User: Which surface does this antibody Fv cover on its target, a GIY-YIG domain-containing protein?

Target: MEEKKETIQKNYTYILKCSDGTLYTGWTNDLTKRLKAHNDGRGARYTKTRRPVALAYYESFCSKEEAMRREYEIKHLTRKEKEKLIQNQKENPA

Starting design: VH: QVQLVQSGAEVKKPGASVKVSCKAFGYTYGYGLIHWVRQAPGQGLEWVGWIRLQYGSTRYAQKFQGRVTMTRDTSISTAYMELSRLRSDDTAVYYCARESGRRIFLFYSWGQGTMVTVSS VL: DIQMTQSPSSVSASVGDRVTIACQASQYVDDEVNWYQQRPGKAPQLLIYKASTLHSGVPSRFSGSGSGTDFTLTINSLQPEDFATYYCQQVYYYPLTFGGGTKLEIK

This is the structural model for those sequences.
Amino acid sequence: MEEKKETIQKNYTYILKCSDGTLYTGWTNDLTKRLKAHNDGRGARYTKTRRPVALAYYESFCSKEEAMRREYEIKHLTRKEKEKLIQNQKENPA
Amino acid sequence: QVQLVQSGAEVKKPGASVKVSCKAFGYTYGYGLIHWVRQAPGQGLEWVGWIRLQYGSTRYAQKFQGRVTMTRDTSISTAYMELSRLRSDDTAVYYCARESGRRIFLFYSWGQGTMVTVSS
Amino acid sequence: DIQMTQSPSSVSASVGDRVTIACQASQYVDDEVNWYQQRPGKAPQLLIYKASTLHSGVPSRFSGSGSGTDFTLTINSLQPEDFATYYCQQVYYYPLTFGGGTKLEIK
């Protein structure tokens, strides 16, 4: 019968560095589109007044459920813990 | 940075099961998947599946669905792959490999491999 | 499953030579192709991801190109340590699949 190939759906949890130095955490299925939306003022209320924003960190997932779960976890981290994630990723570029 | 150390070689009879371990040092950084890949003697590489060590979620290649179980013990940062109803064509080196968590499906670090021999 | 067809299956070459290895996907896989090097008795090591991006620490004599279905790994000015088996891998569809490998041997 039919062998259906399942395309891998990419989902992301990310941290943005805002213009005021604060950090914003979100999830998306398209990082490029989401970053553009934030900088166009269509992303979130928090980031609209803190533009421009830059992508500081992201993690990739194969399900939106995992990305949303990770978003929740990261949102509840301290600033220091978020900075550790960001620094560790800079030191591990792959 | 992440180092993967696997359990030792196994010799099994057809019909038995084998459970291979993969300890991930430094896993708490990056939150990537642990993949399992096998290589029969003199042959190429074959993806078996992945497990997210943090959450325990899994995905298996359809070929192994029903015979493979991937589990983990987060207290010791260890992933396991169990393959049941072994047959001679399951003879292979079984590798675990980790991705960084940032870029999807880059097998950045690999374990040393575990030889599993299935012979009657 | 997506078949990744590598050619040639083996090649003999000398130190200093330029070698090109091809990989063809049976269906469109965008640029979601990685390349690995495997030395005898060792685990594979990542060389290239996203078709053309060199992994950190990989010598610049390695390069990759392609998108869609046709991909190429090129090694300029072969060194003794480059004699190994090379695998492409697509990561666009489940299951993830590797090419059959290309064994690069010293002439």

Model: It covers an N-terminal loop (Lys5 to Lys10), a strand and adjoining loop (Tyr58 to Cys62), a charged helix face (Glu66, Arg69, Glu73) and the C-terminal stretch ending at Ala94. All structures and outcomes here are computed predictions, not assay results. Numbering is sequential along each chain; binder residues are marked VH or VL, and the rest are the target's.

User: VH Arg102, in CDR-H3, lies against Tyr58 and Gln89, and its backbone hydrogen-bonds to Ser60. Does VH Arg102Gln make the binder stick better?

Model: Yes, it improves predicted binding. Glutamine keeps those contacts and adds hydrogen bonds to Gln89 and the Ala94 backbone, so its shorter, neutral amide may fit these partners better. This design becomes the template, the basis for further edits.

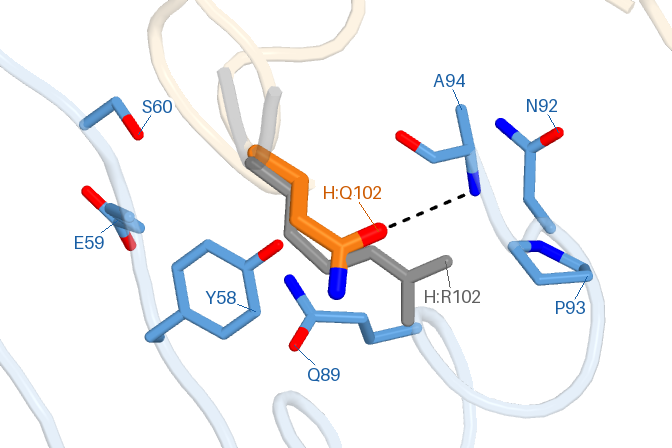
VH Arg102Gln near Tyr58, Ser60, Gln89 and Ala94, with the old side chain gray, the new one orange and target residues blue. The close-ups each come from a single predicted structure, whose polar contacts are dashed; some don't hold up in repeat predictions, and the text doesn't count them.

User: Does a design with VH Gly30Tyr, VH Arg59Tyr and VL Val91Met outperform the template? VH Gly30 has no stable contact, VH Arg59 in CDR-H2 forms a salt bridge with Glu6, and VL Val91 grazes Ile8.

Model: No, it is predicted to underperform badly. Neither tyrosine holds a contact, and the methionine only brushes Ile8 and Lys10. Losing the salt bridge is a plausible cause, though no edit is isolated.

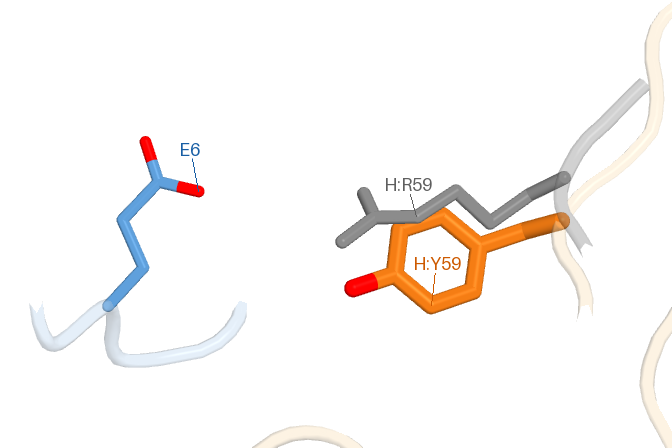
VH Arg59Tyr beside the target's Glu6.

User: In CDR-H2, VH Trp50 rests on Cys62, while VH Arg52 lies against Phe61 and pairs with Glu66. Would VH Trp50Met with VH Arg52Asn change binding?

Model: No, predicted binding is essentially unchanged, and the template stays. Methionine still covers Cys62, but asparagine hardly reaches Phe61 or Glu66. This salt bridge seems dispensable in this pairing.

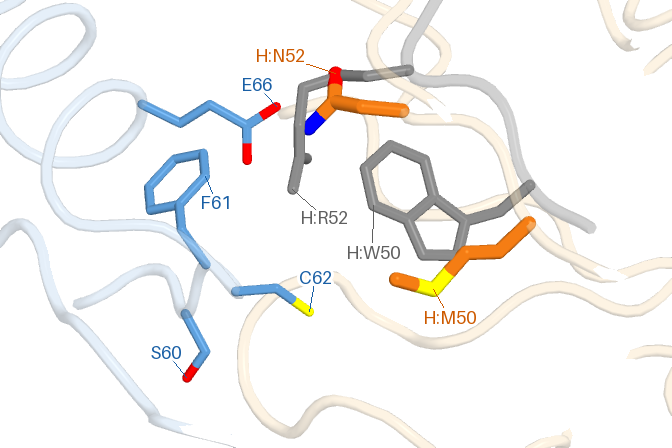
VH Trp50Met and VH Arg52Asn near Phe61, Cys62 and Glu66.

User: VH Gln102 touches Tyr58, Ser60, Gln89 and Ala94. Is the VH Gln102Gly design stronger or weaker than the template?

Model: Far weaker, by prediction. Glycine bonds to Ser60 through its backbone but loses the other partners, which suggests that the side chain supplies much of this position's value.

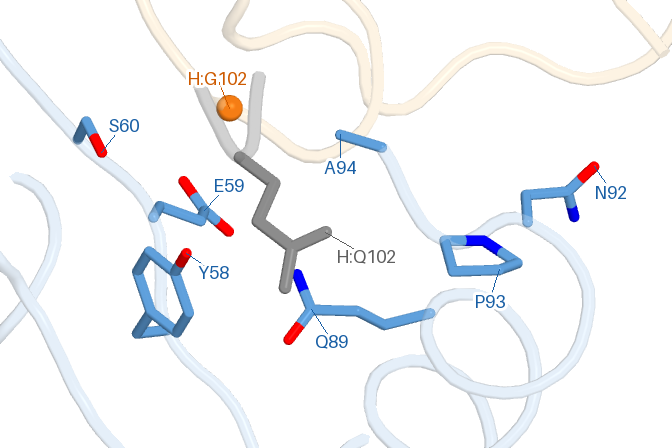
VH Gln102Gly with Tyr58, Ser60, Gln89 and Ala94.

User: VL Tyr92, in CDR-L3, leans on Thr7 and bonds backbone to backbone with Ile8. Is VL Tyr92Leu likely to hurt?

Model: No, the modelled interaction stays about the same. Leucine preserves both contacts, so the ring appears unnecessary. The edit is not carried forward.

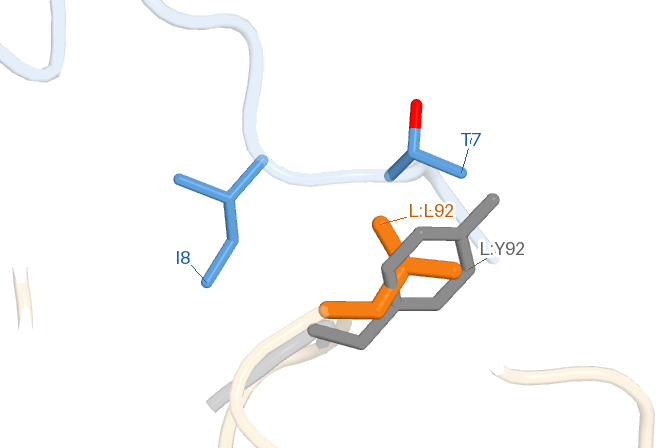
VL Tyr92Leu beside Thr7 and Ile8.

User: VH Tyr55, in CDR-H2, spans Glu66, Arg69 and Glu73, hydrogen-bonding to the last, while the VH Gln102 amide bonds to Gln89 and Ala94. Tell me whether VH Tyr55Phe with VH Gln102Arg binds better or worse.

Model: Worse, in the prediction. Phenylalanine lies on Glu66, Arg69 and Arg70 and loses Glu73. Arginine keeps its packing but trades the amide's bonds for one to the Pro93 backbone. Either the missing hydroxyl or the missing amide could be responsible.

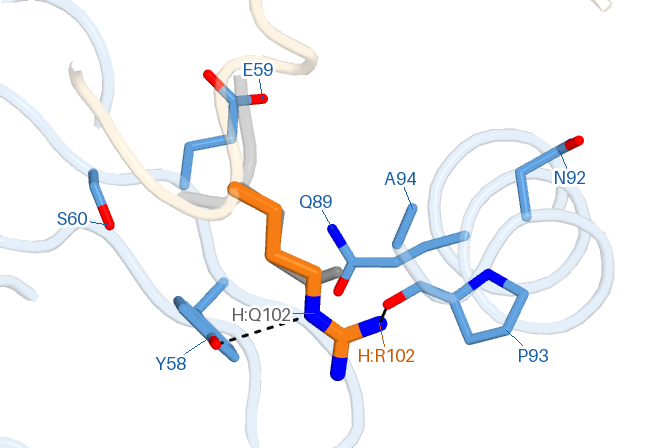
VH Gln102Arg among Tyr58, Gln89, Pro93 and Ala94.

User: In CDR-H3, VH Ile104 touches Lys10, Phe61 and Cys62, and VH Phe105 touches Ile8 and Cys62. Do VH Ile104Val and VH Phe105Met improve the hold?

Model: Yes, computed binding improves, and both edits join the template. Valine sits against Lys10, Ser60 and Phe61, while methionine retains Ile8 and Cys62. Slimmer hydrophobic side chains may settle more easily between the target's loop and strand, but neither edit can be credited alone.

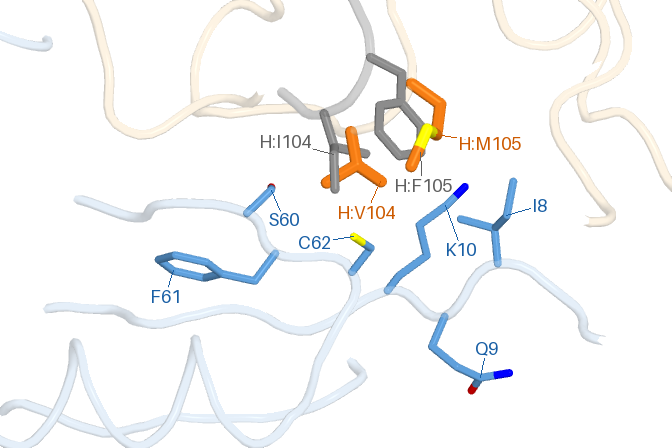
VH Ile104Val and VH Phe105Met with Ile8, Lys10, Ser60, Phe61 and Cys62.

User: Does combining VH Thr28Asn, VH Tyr55Arg and VL Val91Thr beat the template? VH Thr28 has no lasting contact, VH Tyr55 covers the charged helix, and VL Val91 skims Ile8.

Model: No, its predicted binding falls far short. Arginine forms a salt bridge with Glu73 but brings its positive charge next to Arg69. The other new residues make little or no contact, so repulsion and loss of the ring are the likeliest causes.

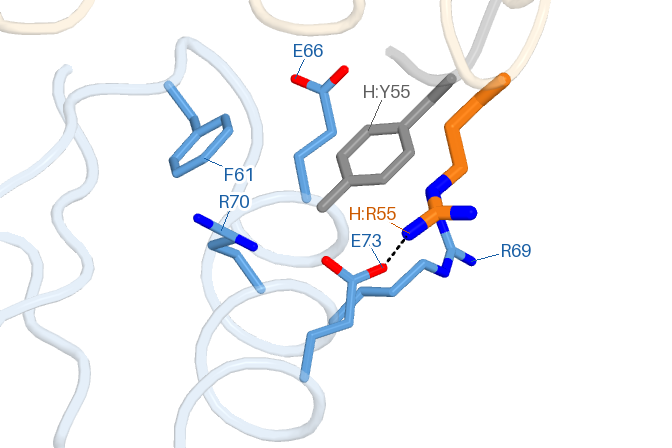
VH Tyr55Arg facing Glu66, Arg69, Arg70 and Glu73.

User: Would VH Tyr55Asp, VH Ser100Leu and VH Gln102Met together bind any differently? The tyrosine lies on the helix, the serine on Ala94, and the glutamine on Tyr58 and Gln89.

Model: Yes, far more weakly by prediction. The binder cannot be placed reliably, so new contacts cannot explain the result. Aspartate might be repelled by Glu66 and Glu73, and methionine lacks the amide that bonds to Gln89, but that is conjecture.

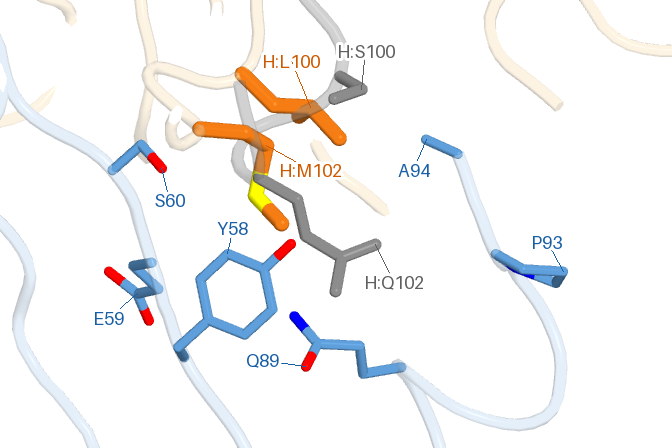
VH Ser100Leu and VH Gln102Met, overlaid on the template's pose, near Tyr58, Gln89 and Ala94.

User: VH Gly101 pairs its backbone with that of Ser60, and VL Asp30, in CDR-L1, has no regular partner. Is VH Gly101Leu with VL Asp30Ser stronger or weaker?

Model: Neither; it is modelled about on par, so the template stands. Leucine keeps the Ser60 bond and adds packing against Glu59. There seems to be room for a side chain, without a clear net benefit here.

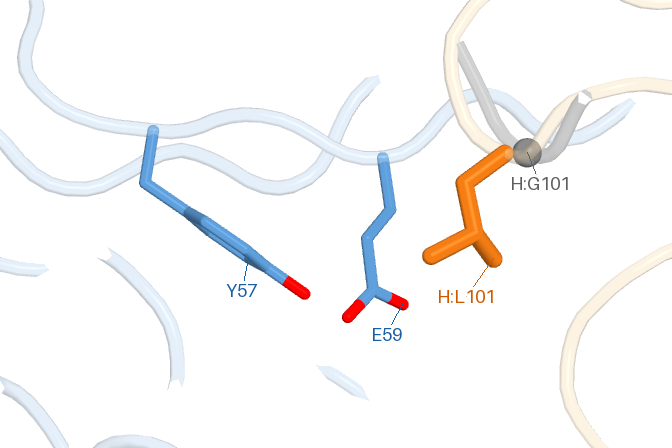
VH Gly101Leu next to Tyr57 and Glu59.

User: VH Gln102 lies against Tyr58 and Gln89 and hydrogen-bonds to Gln89 and Ser60. Is VH Gln102Thr likely to harm the interaction?

Model: Yes, it is expected to harm it greatly. Threonine keeps Tyr58 and Ser60 and bonds to the Ala94 backbone, but loses Gln89 entirely. Like glycine, it is probably too short to reach.

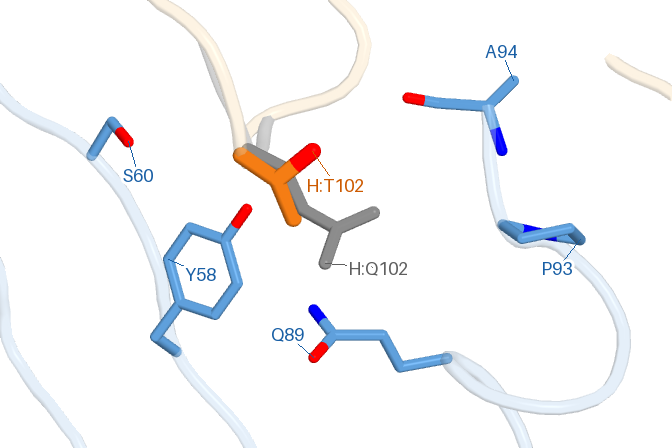
VH Gln102Thr with Tyr58, Ser60, Gln89 and Ala94.

User: VH Leu33, in CDR-H1, grazes Cys62, VH Gly101 bonds to Ser60, and VL Leu96, in CDR-L3, rests on Ile8. Tell me whether VH Leu33Pro, VH Gly101Leu and VL Leu96Pro leave binding better or worse.

Model: Better, as computed, and all three enter the template. VH Pro33 has no stable contact, and VL Pro96 keeps Ile8. VH Leu101 meets Glu59, and its backbone bonds to Ser60 and Ala94. Nearby, VH Ser100 gains a bond to Ala94, and a backbone bond to Ser60 passes from VH Gln102 to VH Arg103. Since the earlier design with VH Leu101 shows no gain, the prolines may help by adjusting how CDR-H3 sits.

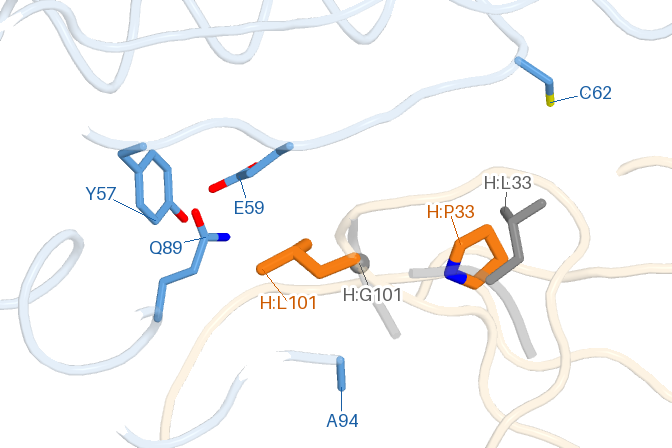
VH Gly101Leu and VH Leu33Pro with Glu59, Cys62 and Ala94.

User: VH Arg103 holds Ser60 through its backbone, and VL Tyr92 contacts Thr7 and Ile8. Do VH Arg103Val and VL Tyr92Leu make the binder stick better?

Model: No, predicted binding stays roughly where it is, and neither edit is kept. Packing on Thr7 disappears, but the backbone bonds to Ser60 and Ile8 survive and probably matter more than these side chains.

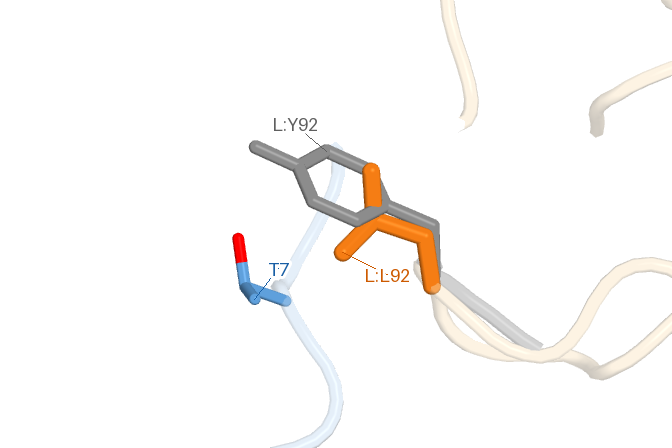
VL Tyr92Leu beside Thr7.

User: Does VL Tyr92Leu alone, replacing the ring that leans on Thr7, outperform this template?

Model: No, they are predicted to perform alike, so tyrosine stays. Leucine again gives up Thr7 and retains the Ile8 bond, consistent with a mainly backbone role.

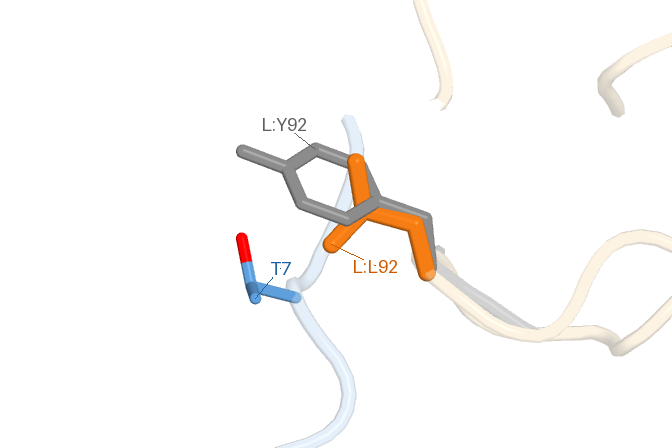
VL Tyr92Leu and the target's Thr7.

User: VH Gln54, in CDR-H2, hydrogen-bonds to Glu73, and VH Gln102 engages Tyr58 and Gln89. Would VH Gln54Ala with VH Gln102Arg bind any differently?

Model: No, essentially no differently in the prediction, and the template is unchanged. Alanine loses Glu73, while arginine lies against Tyr58, Gln89 and Pro93 without bonding to Gln89. Reach may count for more than that bond, though the contacts do not explain why glutamine's earlier advantage is absent.

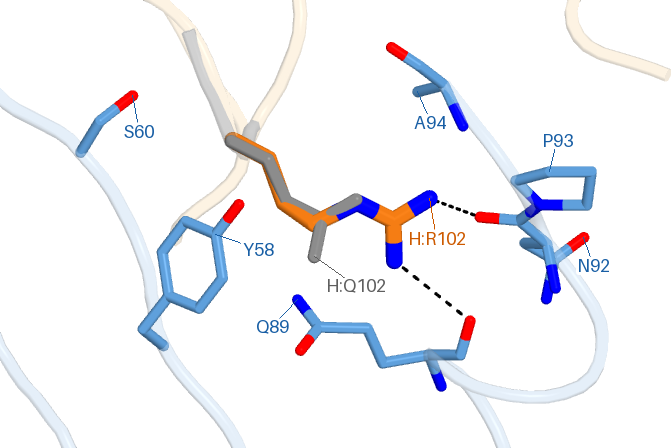
VH Gln102Arg near Tyr58, Gln89 and Pro93.

User: Which design is best overall, and what does this target want from a binder?

Model: The best carries VH Leu33Pro, VH Gly101Leu, VH Arg102Gln, VH Ile104Val, VH Phe105Met and VL Leu96Pro. It is predicted to bind far better than the start, with a confidently modelled interface.

Final design: VH: QVQLVQSGAEVKKPGASVKVSCKAFGYTYGYGPIHWVRQAPGQGLEWVGWIRLQYGSTRYAQKFQGRVTMTRDTSISTAYMELSRLRSDDTAVYYCARESLQRVMLFYSWGQGTMVTVSS VL: DIQMTQSPSSVSASVGDRVTIACQASQYVDDEVNWYQQRPGKAPQLLIYKASTLHSGVPSRFSGSGSGTDFTLTINSLQPEDFATYYCQQVYYYPPTFGGGTKLEIK

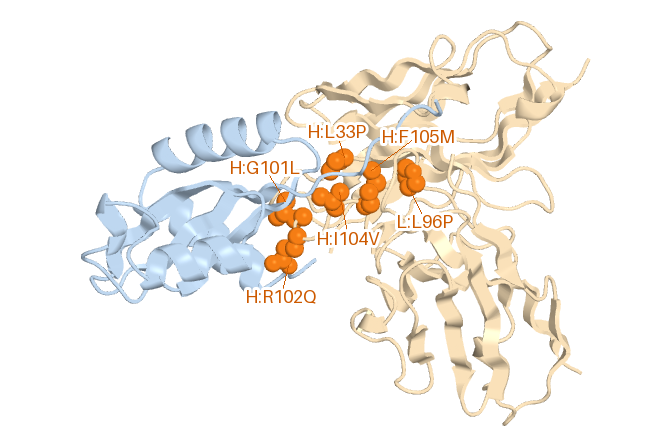
The whole final complex, with the target pale blue, the binder pale orange and side chains that differ from the start as orange spheres.

The predictions favor a CDR-H3 whose backbone bonds to Ser60, with a long polar side chain at VH 102 reaching both Tyr58 and Gln89. Glutamine is the most dependable choice there. They also favor modest hydrophobic residues, VH Val104 with VH Met105, against the strand and Ile8, and VH Leu101 together with the two prolines.

On the charged helix, they favor keeping VH Tyr55, an uncharged ring with a hydroxyl for Glu73. Along the N-terminal loop, the best design retains CDR-L3 backbone bonds to Glu6 and Ile8, and the salt bridge from VH Arg59 to Glu6. VL 92 accepts leucine, and VH 50, 52, 54 and 103 tolerate the combinations tried.

The clearest thing to avoid is a short side chain at VH 102. Less certainly, since the evidence comes from combined edits, the predictions also disfavor a charge at VH 55 and the loss of VH Arg59.